Computed design steps for a minibinder against an Alphaproteobacterial acyl-CoA thioesterase

The surface covered by the binder combines an exposed β-strand, the face of a neighboring helix, and a short stretch of a further strand close to the start of the first. The target is a YbgC/FadM family acyl-CoA thioesterase from Alphaproteobacteria, an enzyme of a family that cleaves acyl-CoA thioesters; the sequence used may be one domain of a longer protein. The binder is a 78-residue minibinder. All structures and outcomes below are computed, not measured, so every statement about binding is a prediction, and whether any of these designs binds in reality is unknown.

Target sequence: MSEASPDHRAHVYPLRVYYEDTDAAGIVYYANYLRYAERARTEMMRAMGFSSSAIMAHDGIALGVRRCNVEYQRPAKLDDELRVETCVEKVGGASVDLCQIVRRDAETLVVMDVKLGCMALDGGAARLPAAVRQAFEEHTVDEAKE

Starting binder sequence: GDADEWEVLSAPVFTDDDGDRVLLAAFRPAGTDSPAVVIAMRLRRDGDRLTLTIEFDFDGAARYTADVIAAALEILEQ

Predicted structure:
């Protein structure tokens, strides 16, 4: 295990809830948790050395959501400080299964299971580029916990 | 804004036999001949718990997922 990779188990994306995120009652709109999750995935990939624009330009692919299951347990409120924790559960040839959890301190607010698909920019499914696949594999439960 | 870049082709909403709210929607990028992106959304409320299940049947439309989901949720919650 390399000391240079302390985040093999989970990536953490911190954020604060702003007015624009909330309804009239001051709680976060359900769809905005999906936006938080998307930012967290983007930041995790950047930490792994991959920007979305570079992958599109150099590899001709994009990653997108194929399937998502979201459980809304408790609402986030205006001015809350949140963390989105992202863990890689499974890496396929053309897909990645993630668990993403929105937390406020020790409290779990939202749990998301996300399947990403790799797609060619000119249409159709595509395989994960080897470097991208390997980076996701380094963050899986199989590599971090066992 | 990427909302005005999508054309909604179909967006039926119904309540199924279990009481879940279901949306079956088809979208495509406006002004294109692209194949429709099909989204199936199911919203289940059980006491304090709310569960959203989303499935996409699509090629090549991944970039706008969060905005499409937000628009679909607004339709579903009407």
């Amino acid at each position: 295990m390399s000391e240079a990779s302390p985040d093999h188990r989970a990536h953490v994306y911190p954020l604060r809830v702003y007015y624009e995120d909330t309804d009239a009652a001051g709680i976060v709109y359900y769809a905005n948790y999906l936006r938080y999750a998307e930012r967290a995935r983007t930041e995790m990939m950047r930490a792994m050395g991959f920007s979305s624009s570079a992958i599109m330009a150099h590899d001709g692919i994009a990653l997108g959501v194929r399937r998502c299951n979201v459980e809304y347990q408790r609402p986030a409120k205006l001015d809350d400080e949140l963390r989105v924790e992202t863990c890689v559960e499974k890496v396929g040839g053309a897909s990645v299964d993630l668990c993403q959890i929105v937390r406020r301190d020790a409290e779990t607010l939202v749990v998301m299971d996300v399947k990403l698909g790799c797609m060619a920019l000119d249409g159709g499914a595509a395989r994960l580029p080897a470097a991208v696949r390997q980076a996701f594999e380094e963050h899986t439960v199989d590599e971090a916990k066992e | 804004g990427d909302a005005d870049e999508w054309e909604v082709l179909s967006a039926p909403v119904f309540t199924d036999d279990d009481g879940d709210r279901v949306l079956l929607a088809a979208f495509r990028p406006a002004g294109t001949d692209s194949p429709a992106v099909v989204i199936a959304m199911r919203l289940r409320r059980d006491g304090d718990r709310l569960t959203l299940t989303i499935e996409f049947d699509f090629d090549g439309a991944a970039r706008y997922t969060a905005d499409v989901i937000a628009a679909a949720l607004e339709i579903l919650e009407q």

On the target, the strand runs through Val65, Arg66, Arg67, Cys68, Asn69, Val70, Glu71 and Tyr72, and the helix presents Tyr30, Ala31, Leu34 and Arg35. In the starting model, the binder's fourth strand lies along the target strand. Backbone hydrogen bonds link binder Leu50, Leu52, Ile54 and Phe56 to target Tyr72, Val70, Cys68 and Arg66, respectively. Binder Thr53 hydrogen-bonds to target Asn69, and binder Glu55 forms a salt bridge with target Arg67. The binder's helix lies over the target's helix: Asp67 forms a salt bridge with target Arg35, Ile69 meets Leu34, and Leu73 rests against Tyr30 and Ala31. Each step below edits the best design so far, called the reference.

Step 1 tests Ile54→Val + Phe58→Tyr + Ala62→Leu + Leu73→Pro, which touch the binder's fourth strand, the loop after it and the helix. The combination is expected to hurt, and the reference stays as it was. Val54 keeps the backbone hydrogen bond with target Cys68 and also touches that residue. Position 58 makes no steady contact before or after, and Leu62 only grazes Met119. The clearest loss is at position 73, where Pro no longer reaches Tyr30 or Ala31; binder Ala66 also leaves Arg35. Proline is poorly suited to the middle of a helix, which may contribute, but the four edits are not separated.

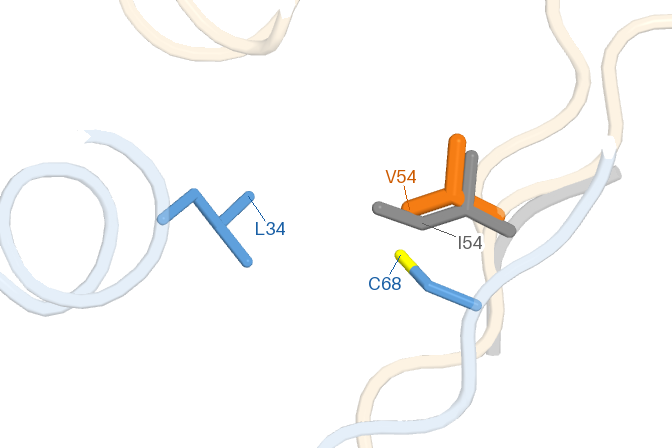
Ile54→Val, with the old side chain in gray, the new one in orange, and target residues Leu34 and Cys68 in blue. Only one of the repeated predictions is pictured each time, with dashes for its possible hydrogen bonds; only those that persist from model to model count as bonds in the text.

Step 2 tests Arg45→Val + Thr51→Trp + Ala70→Met + Leu73→Ile, spread over the third and fourth strands and the helix. The modelled interaction gets weaker, so the edits are dropped. Two of the new side chains do find partners: Trp51 lies against target Glu71, and Met70 reaches Tyr29 and Ala31. Val45, however, gives up a light touch on Tyr30, and Ile73 keeps Ala31 but loses Tyr30. The added contacts evidently do not compensate, and the calculation does not show which edit is responsible.

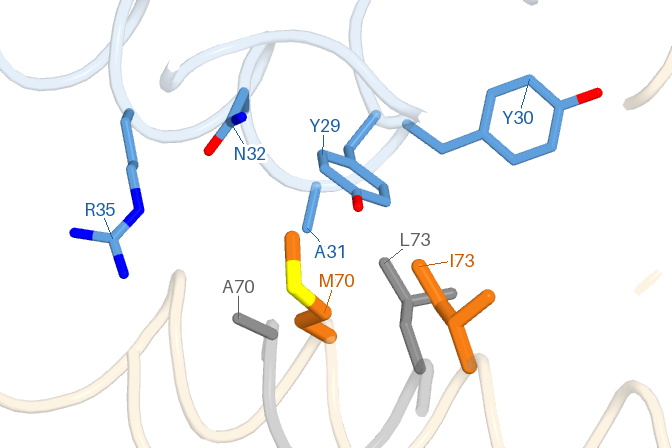
Leu73→Ile and Ala70→Met, shown with target residues Tyr29, Tyr30, Ala31, Asn32 and Arg35.

Step 3 makes a single edit, Ile54→Met, in the middle of the fourth strand. It is predicted to be harmless, with no real change, and the reference is kept. The backbone hydrogen bond with target Cys68 remains, and the longer side chain now touches both Leu34 and Cys68. In the same model, binder Leu52 loses its contact with Tyr72. A gain at one nonpolar position offset by a loss at its neighbor would be consistent with the level result.

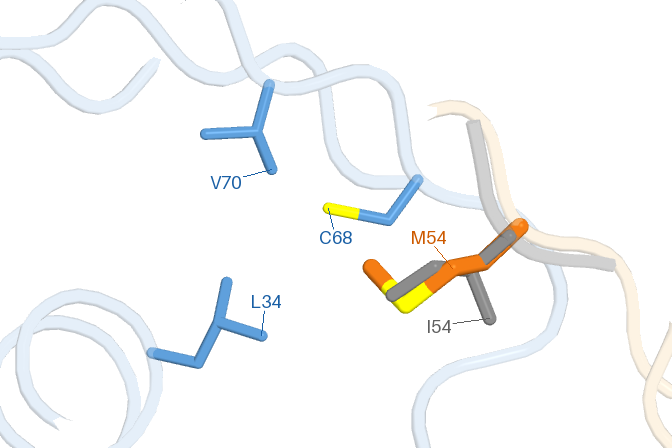
Ile54→Met, shown with target residues Leu34, Cys68 and Val70.

Step 4 tests Leu50→Ile + Thr51→Leu + Leu52→Glu + Phe58→Pro, three of them side by side in the fourth strand. This set is strongly disfavored by the calculation, and the reference is unchanged. Before the edits, Leu50 and Leu52 both rest against target Tyr72 and pair with the target strand through their backbones. Afterward the model gives no dependable placement for the binder, so no new contacts can be read. Glu52 puts a negative charge where a nonpolar side chain met an aromatic ring, a plausible part of the problem, though the edits were made together.

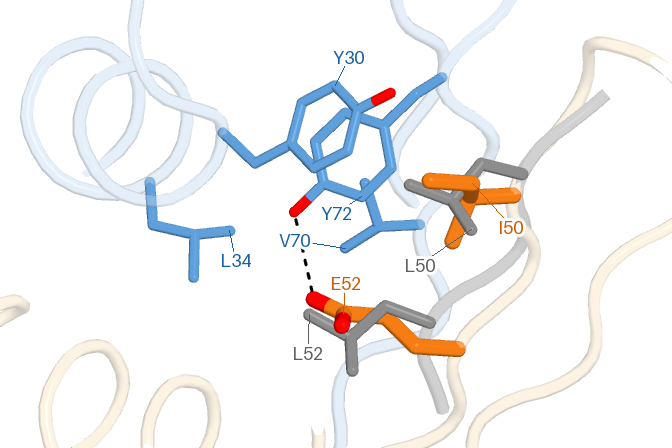
Leu52→Glu and Leu50→Ile, shown with target residues Tyr30, Leu34, Val70 and Tyr72.

Step 5 tests Phe58→Trp alone, in the loop that follows the fourth strand. The predicted effect is neutral, and the edit is not carried forward. Phe58 has no steady target contact in this reference, whereas Trp58 reaches target Arg66, Gly117, Met119 and Ala125. The contacts alone would suggest a gain, so they do not explain why the result is level.

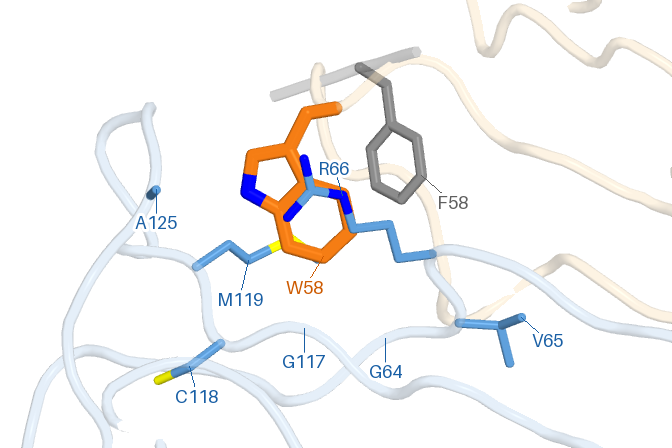
Phe58→Trp, shown with target residues Gly64, Val65, Arg66, Gly117, Cys118, Met119 and Ala125.

Step 6 pairs Phe56→Leu + Tyr64→Gly, the first near the end of the fourth strand and the second in the loop leading to the helix. The pair is expected to help, and both edits enter the reference. Leu56 keeps its backbone hydrogen bond with target Arg66 and its contact with Val65, but no longer lies against the Arg66 side chain. Position 64 has no steady contact in either model. Elsewhere, binder Ile69 now meets Val65. Perhaps the smaller side chains let the helix sit nearer the strand, but the share of each edit is unknown.

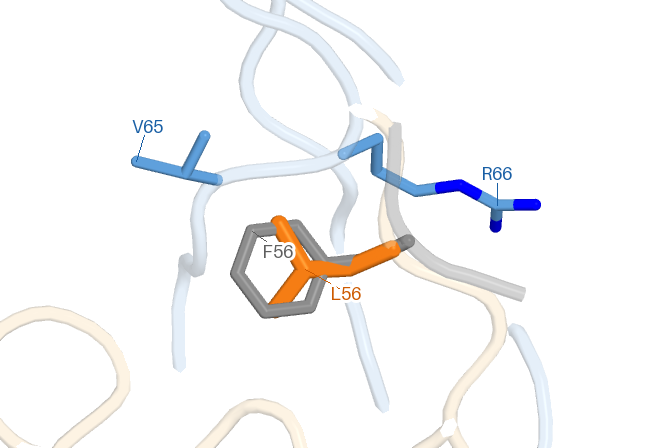
Phe56→Leu, shown with target residues Val65 and Arg66.

Step 7 tests Leu52→Phe + Leu73→Lys, one edit in the fourth strand and one in the helix. The pair is predicted to be severely harmful, and the reference stands. Leu52 had paired with target Val70 and rested on Tyr72, while Leu73 had covered Tyr30 and Ala31. With both replaced, the binder has no reliable modelled position. Lys73 brings a positive charge to a nonpolar contact, which may matter, but this pair cannot show how much of the damage belongs to Phe52.

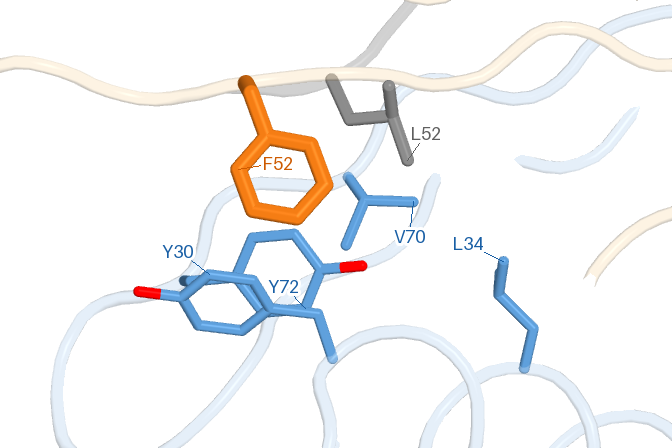
Leu52→Phe, with the variant laid onto the earlier design's pose and target residues Tyr30, Leu34, Val70 and Tyr72 drawn.

Step 8 tests Leu50→Val + Ile69→Phe, at the start of the fourth strand and in the helix. Together they leave the predicted binding essentially where it was, and neither is adopted. Val50 retains everything Leu50 did: contact with target Tyr30 and Tyr72 and the backbone pairing with Tyr72. Phe69 still meets Val65. Around them, binder Arg63 gains Met119, Gly64 gains a backbone hydrogen bond with Val65, and Ala66 gains Leu34, while Leu56 loses Val65. These shifts appear to balance.

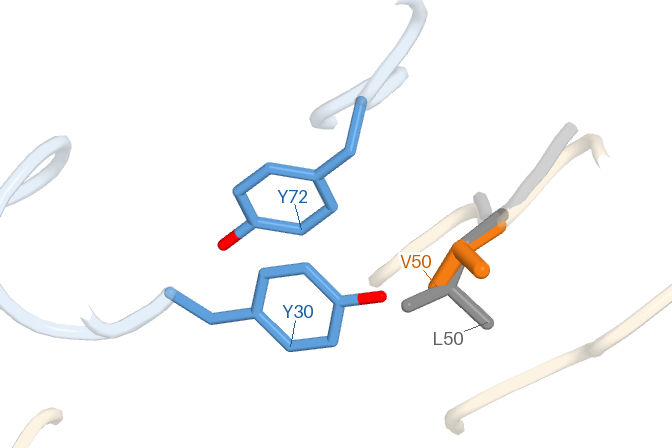
Leu50→Val, shown with target residues Tyr30 and Tyr72.

Step 9 returns to Phe58→Trp, now in the reference that carries Leu56 and Gly64. This time the edit is favored by the calculation and is carried forward. Phe58 already rests against target Val65, Arg66 and Met119 in this reference. Trp58 keeps these and adds Gly64 and Gly117; its side chain hydrogen-bonds to the backbone of Val65, and its own backbone hydrogen-bonds to Arg66. The larger aromatic surface and the ring's polar N–H group offer a reasonable explanation. The same edit was neutral in step 5, so its value seems to depend on the surrounding sequence.

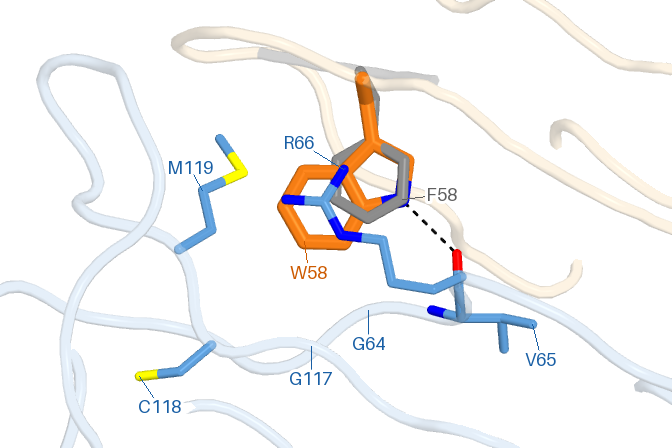
Phe58→Trp, shown with target residues Gly64, Val65, Arg66, Gly117, Cys118 and Met119.

Step 10 tests Gly64→Arg in the loop before the helix. The edit is expected to hurt, and Gly64 is retained. In the reference, Gly64 shares a backbone hydrogen bond with target Val65; Arg64 loses it and makes no steady contact of its own. Binder Glu55 does gain a salt bridge with target Arg67, but that does not rescue the prediction. A likely reason is that a long side chain is harder to accommodate than glycine where the loop's backbone meets the target.

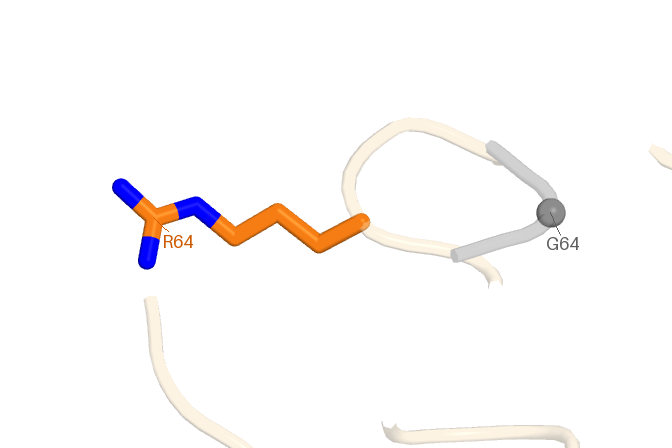
Gly64→Arg, with the old binder laid onto the new pose and no target residue close enough to be drawn.

Step 11 tests Leu52→Tyr + Trp58→Met, in the fourth strand and the following loop. The modelled interaction gets much weaker, and the reference does not change. Tyr52 keeps the backbone pairing with target Val70 and the contact with Tyr72, so its listed contacts look intact. Met58 holds only Arg66 and Met119, giving up Gly64, Val65, Gly117 and both hydrogen bonds. A salt bridge between binder Glu55 and target Arg67 appears but does not make up the difference. Met lacks the polar ring group of Trp, which may account for part of the loss; the pair leaves the division open.

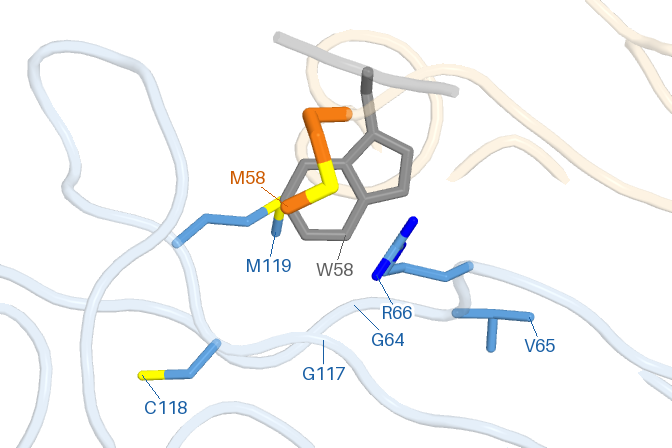
Trp58→Met, shown with target residues Gly64, Val65, Arg66, Gly117, Cys118 and Met119.

Step 12 tests Pro12→Thr + Leu43→Met + Leu50→Val + Ala71→Arg, across three strands and the helix. The set is predicted to be helpful, and all four edits join the reference. Thr12 and Arg71 make no steady target contact, nor did the residues they replace. Val50 again preserves the contacts of Leu50 with target Tyr30 and Tyr72. The one new contact among the edited positions is Met43 against Tyr30, where a long, flexible nonpolar side chain suits an aromatic ring. That may contribute, but no edit is isolated here.

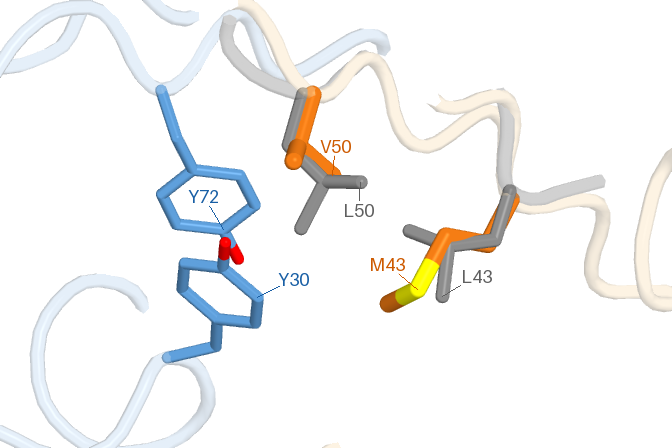
Leu50→Val and Leu43→Met, shown with target residues Tyr30 and Tyr72.

Step 13 tests Leu52→Phe on its own. The edit is disfavored by the calculation, and Leu52 stays. Phe52 keeps the backbone pairing with target Val70 and the contact with Tyr72, but trades the Val70 side chain for Tyr30. Binder Thr65 gains a hydrogen bond to the backbone of Val65, and Leu73 gains Leu34. Against this, Met43 loses Tyr30, Arg63 loses Ala62, and Gly64 loses its backbone bond with Val65. The bulkier ring probably disturbs its surroundings more than it adds.

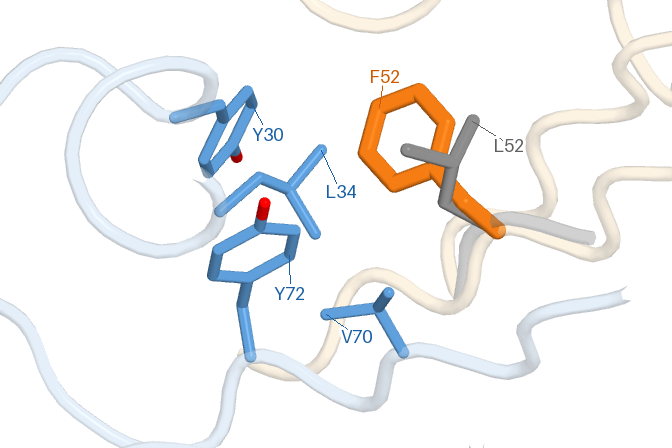
Leu52→Phe, shown with target residues Tyr30, Leu34, Val70 and Tyr72.

Step 14 tests Leu73→Asn in the binder's helix. This single edit is expected to hurt badly, and it is discarded. Leu73 sits firmly against target Tyr30 and Ala31; Asn73 makes only light contact with these and with Tyr72. Binder Arg49 also loses Gln73, Arg63 loses Ala62, and Gly64 loses its backbone bond with Val65. A short polar side chain is a poor substitute for a nonpolar one in this setting, which fits the result.

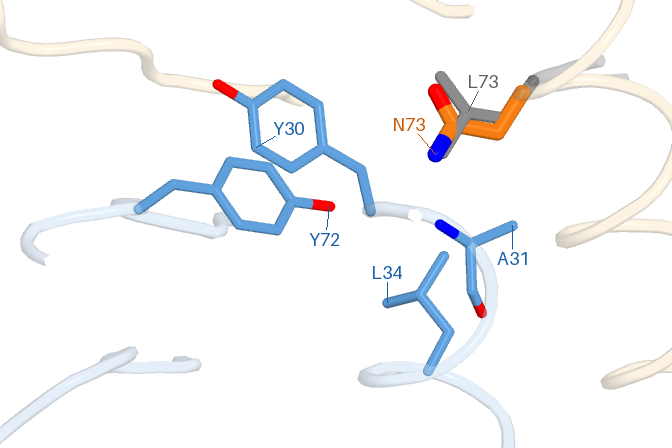
Leu73→Asn, shown with target residues Tyr30, Ala31, Leu34 and Tyr72.

Step 15 tests Glu55→Leu + Gly64→Leu + Asp67→Glu + Glu77→Arg, in the fourth strand, the loop and the helix. The combination is predicted to be strongly harmful, and none of it is kept. Leu55 still touches target Arg67 but no longer offers it a negative charge. Leu64 loses the backbone bond with Val65. Glu67 maintains the salt bridge with Arg35, while Arg77 drops a faint contact with Tyr30. Elsewhere, binder Ala66 loses its contact and backbone hydrogen bond with Glu38, and Ile69 loses Val65. The loss cannot be assigned to one edit.

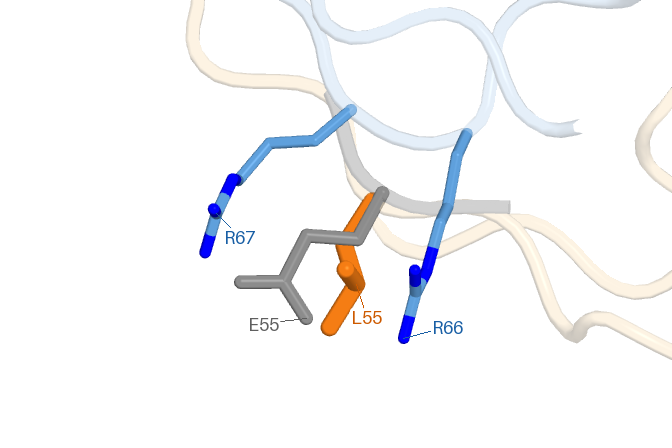
Glu55→Leu, shown with target residues Arg66 and Arg67.

Step 16 tests Leu52→Tyr alone. It is strongly disfavored by the calculation, and the reference remains in place. Tyr52 keeps its backbone bond with target Val70 and its contact with Tyr72, and it gains Tyr30, but it leaves the Val70 side chain. Nearby, Met43 loses Tyr30, Val50 loses Tyr72, and Trp58 loses Arg66. The larger, more polar side chain seems to cost more around it than it gains.

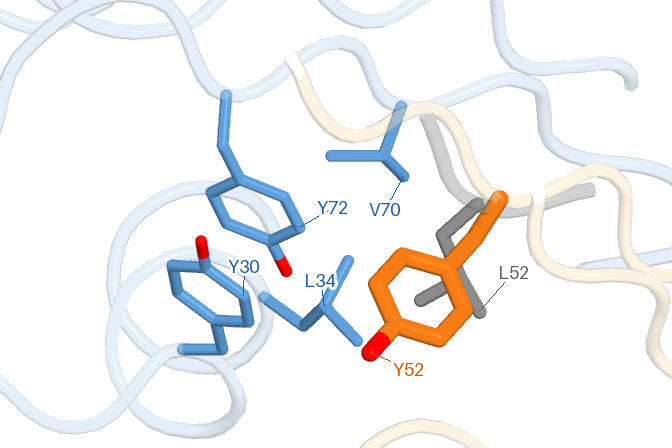
Leu52→Tyr, shown with target residues Tyr30, Leu34, Val70 and Tyr72.

The best design is therefore the reference set in step 12. It carries Pro12→Thr, Leu43→Met, Leu50→Val, Phe56→Leu, Phe58→Trp, Tyr64→Gly and Ala71→Arg, and it is predicted to bind far better than the starting design, with a confidently modelled interface.

Final binder sequence: GDADEWEVLSATVFTDDDGDRVLLAAFRPAGTDSPAVVIAMRMRRDGDRVTLTIELDWDGAARGTADVIARALEILEQ

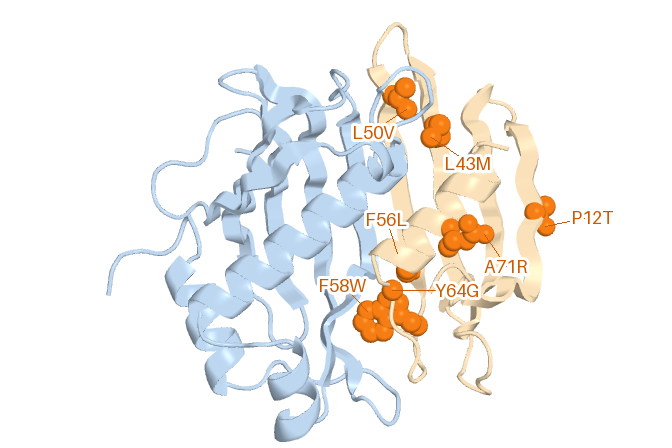
The whole final complex, with the target in pale blue, the binder in pale orange, and the side chains that differ from the start as orange spheres.

Taken together, the predictions favor a binder that pairs its fourth strand with the target strand from Arg66 to Tyr72 and fills the nonpolar ground between that strand and the target helix. Position 52 should stay Leu: Phe and Tyr each weaken the prediction when tested alone, even though the backbone bond with Val70 survives. Position 73 also calls for Leu, facing Tyr30 and Ala31. Asn alone is strongly harmful there, and Pro, Ile and Lys appear only in losing combinations. Position 50 accepts Leu or Val with the same contacts, and position 54 tolerates Ile or Met about equally.

At the other end of the strand, Trp is the favored side chain at position 58, against Val65, Arg66, Gly117 and Met119, although its benefit appears only after Leu56 and Gly64 are in place. Those two are favored as a pair. Gly64 has further support, since Arg alone weakens the prediction and both Arg and Leu lose the backbone bond with Val65. Met43 is a reasonable partner for Tyr30, but its benefit is not separated from that of the edits made with it.

Charge should complement the target. Binder Asp67 faces Arg35, Glu55 lies by Arg67, and Arg49 forms a salt bridge with Glu71 in the final model; none of these was tested alone. What the predictions advise against is clearest at three places: larger aromatic side chains at position 52, a short polar one at 73, and a long one at 64.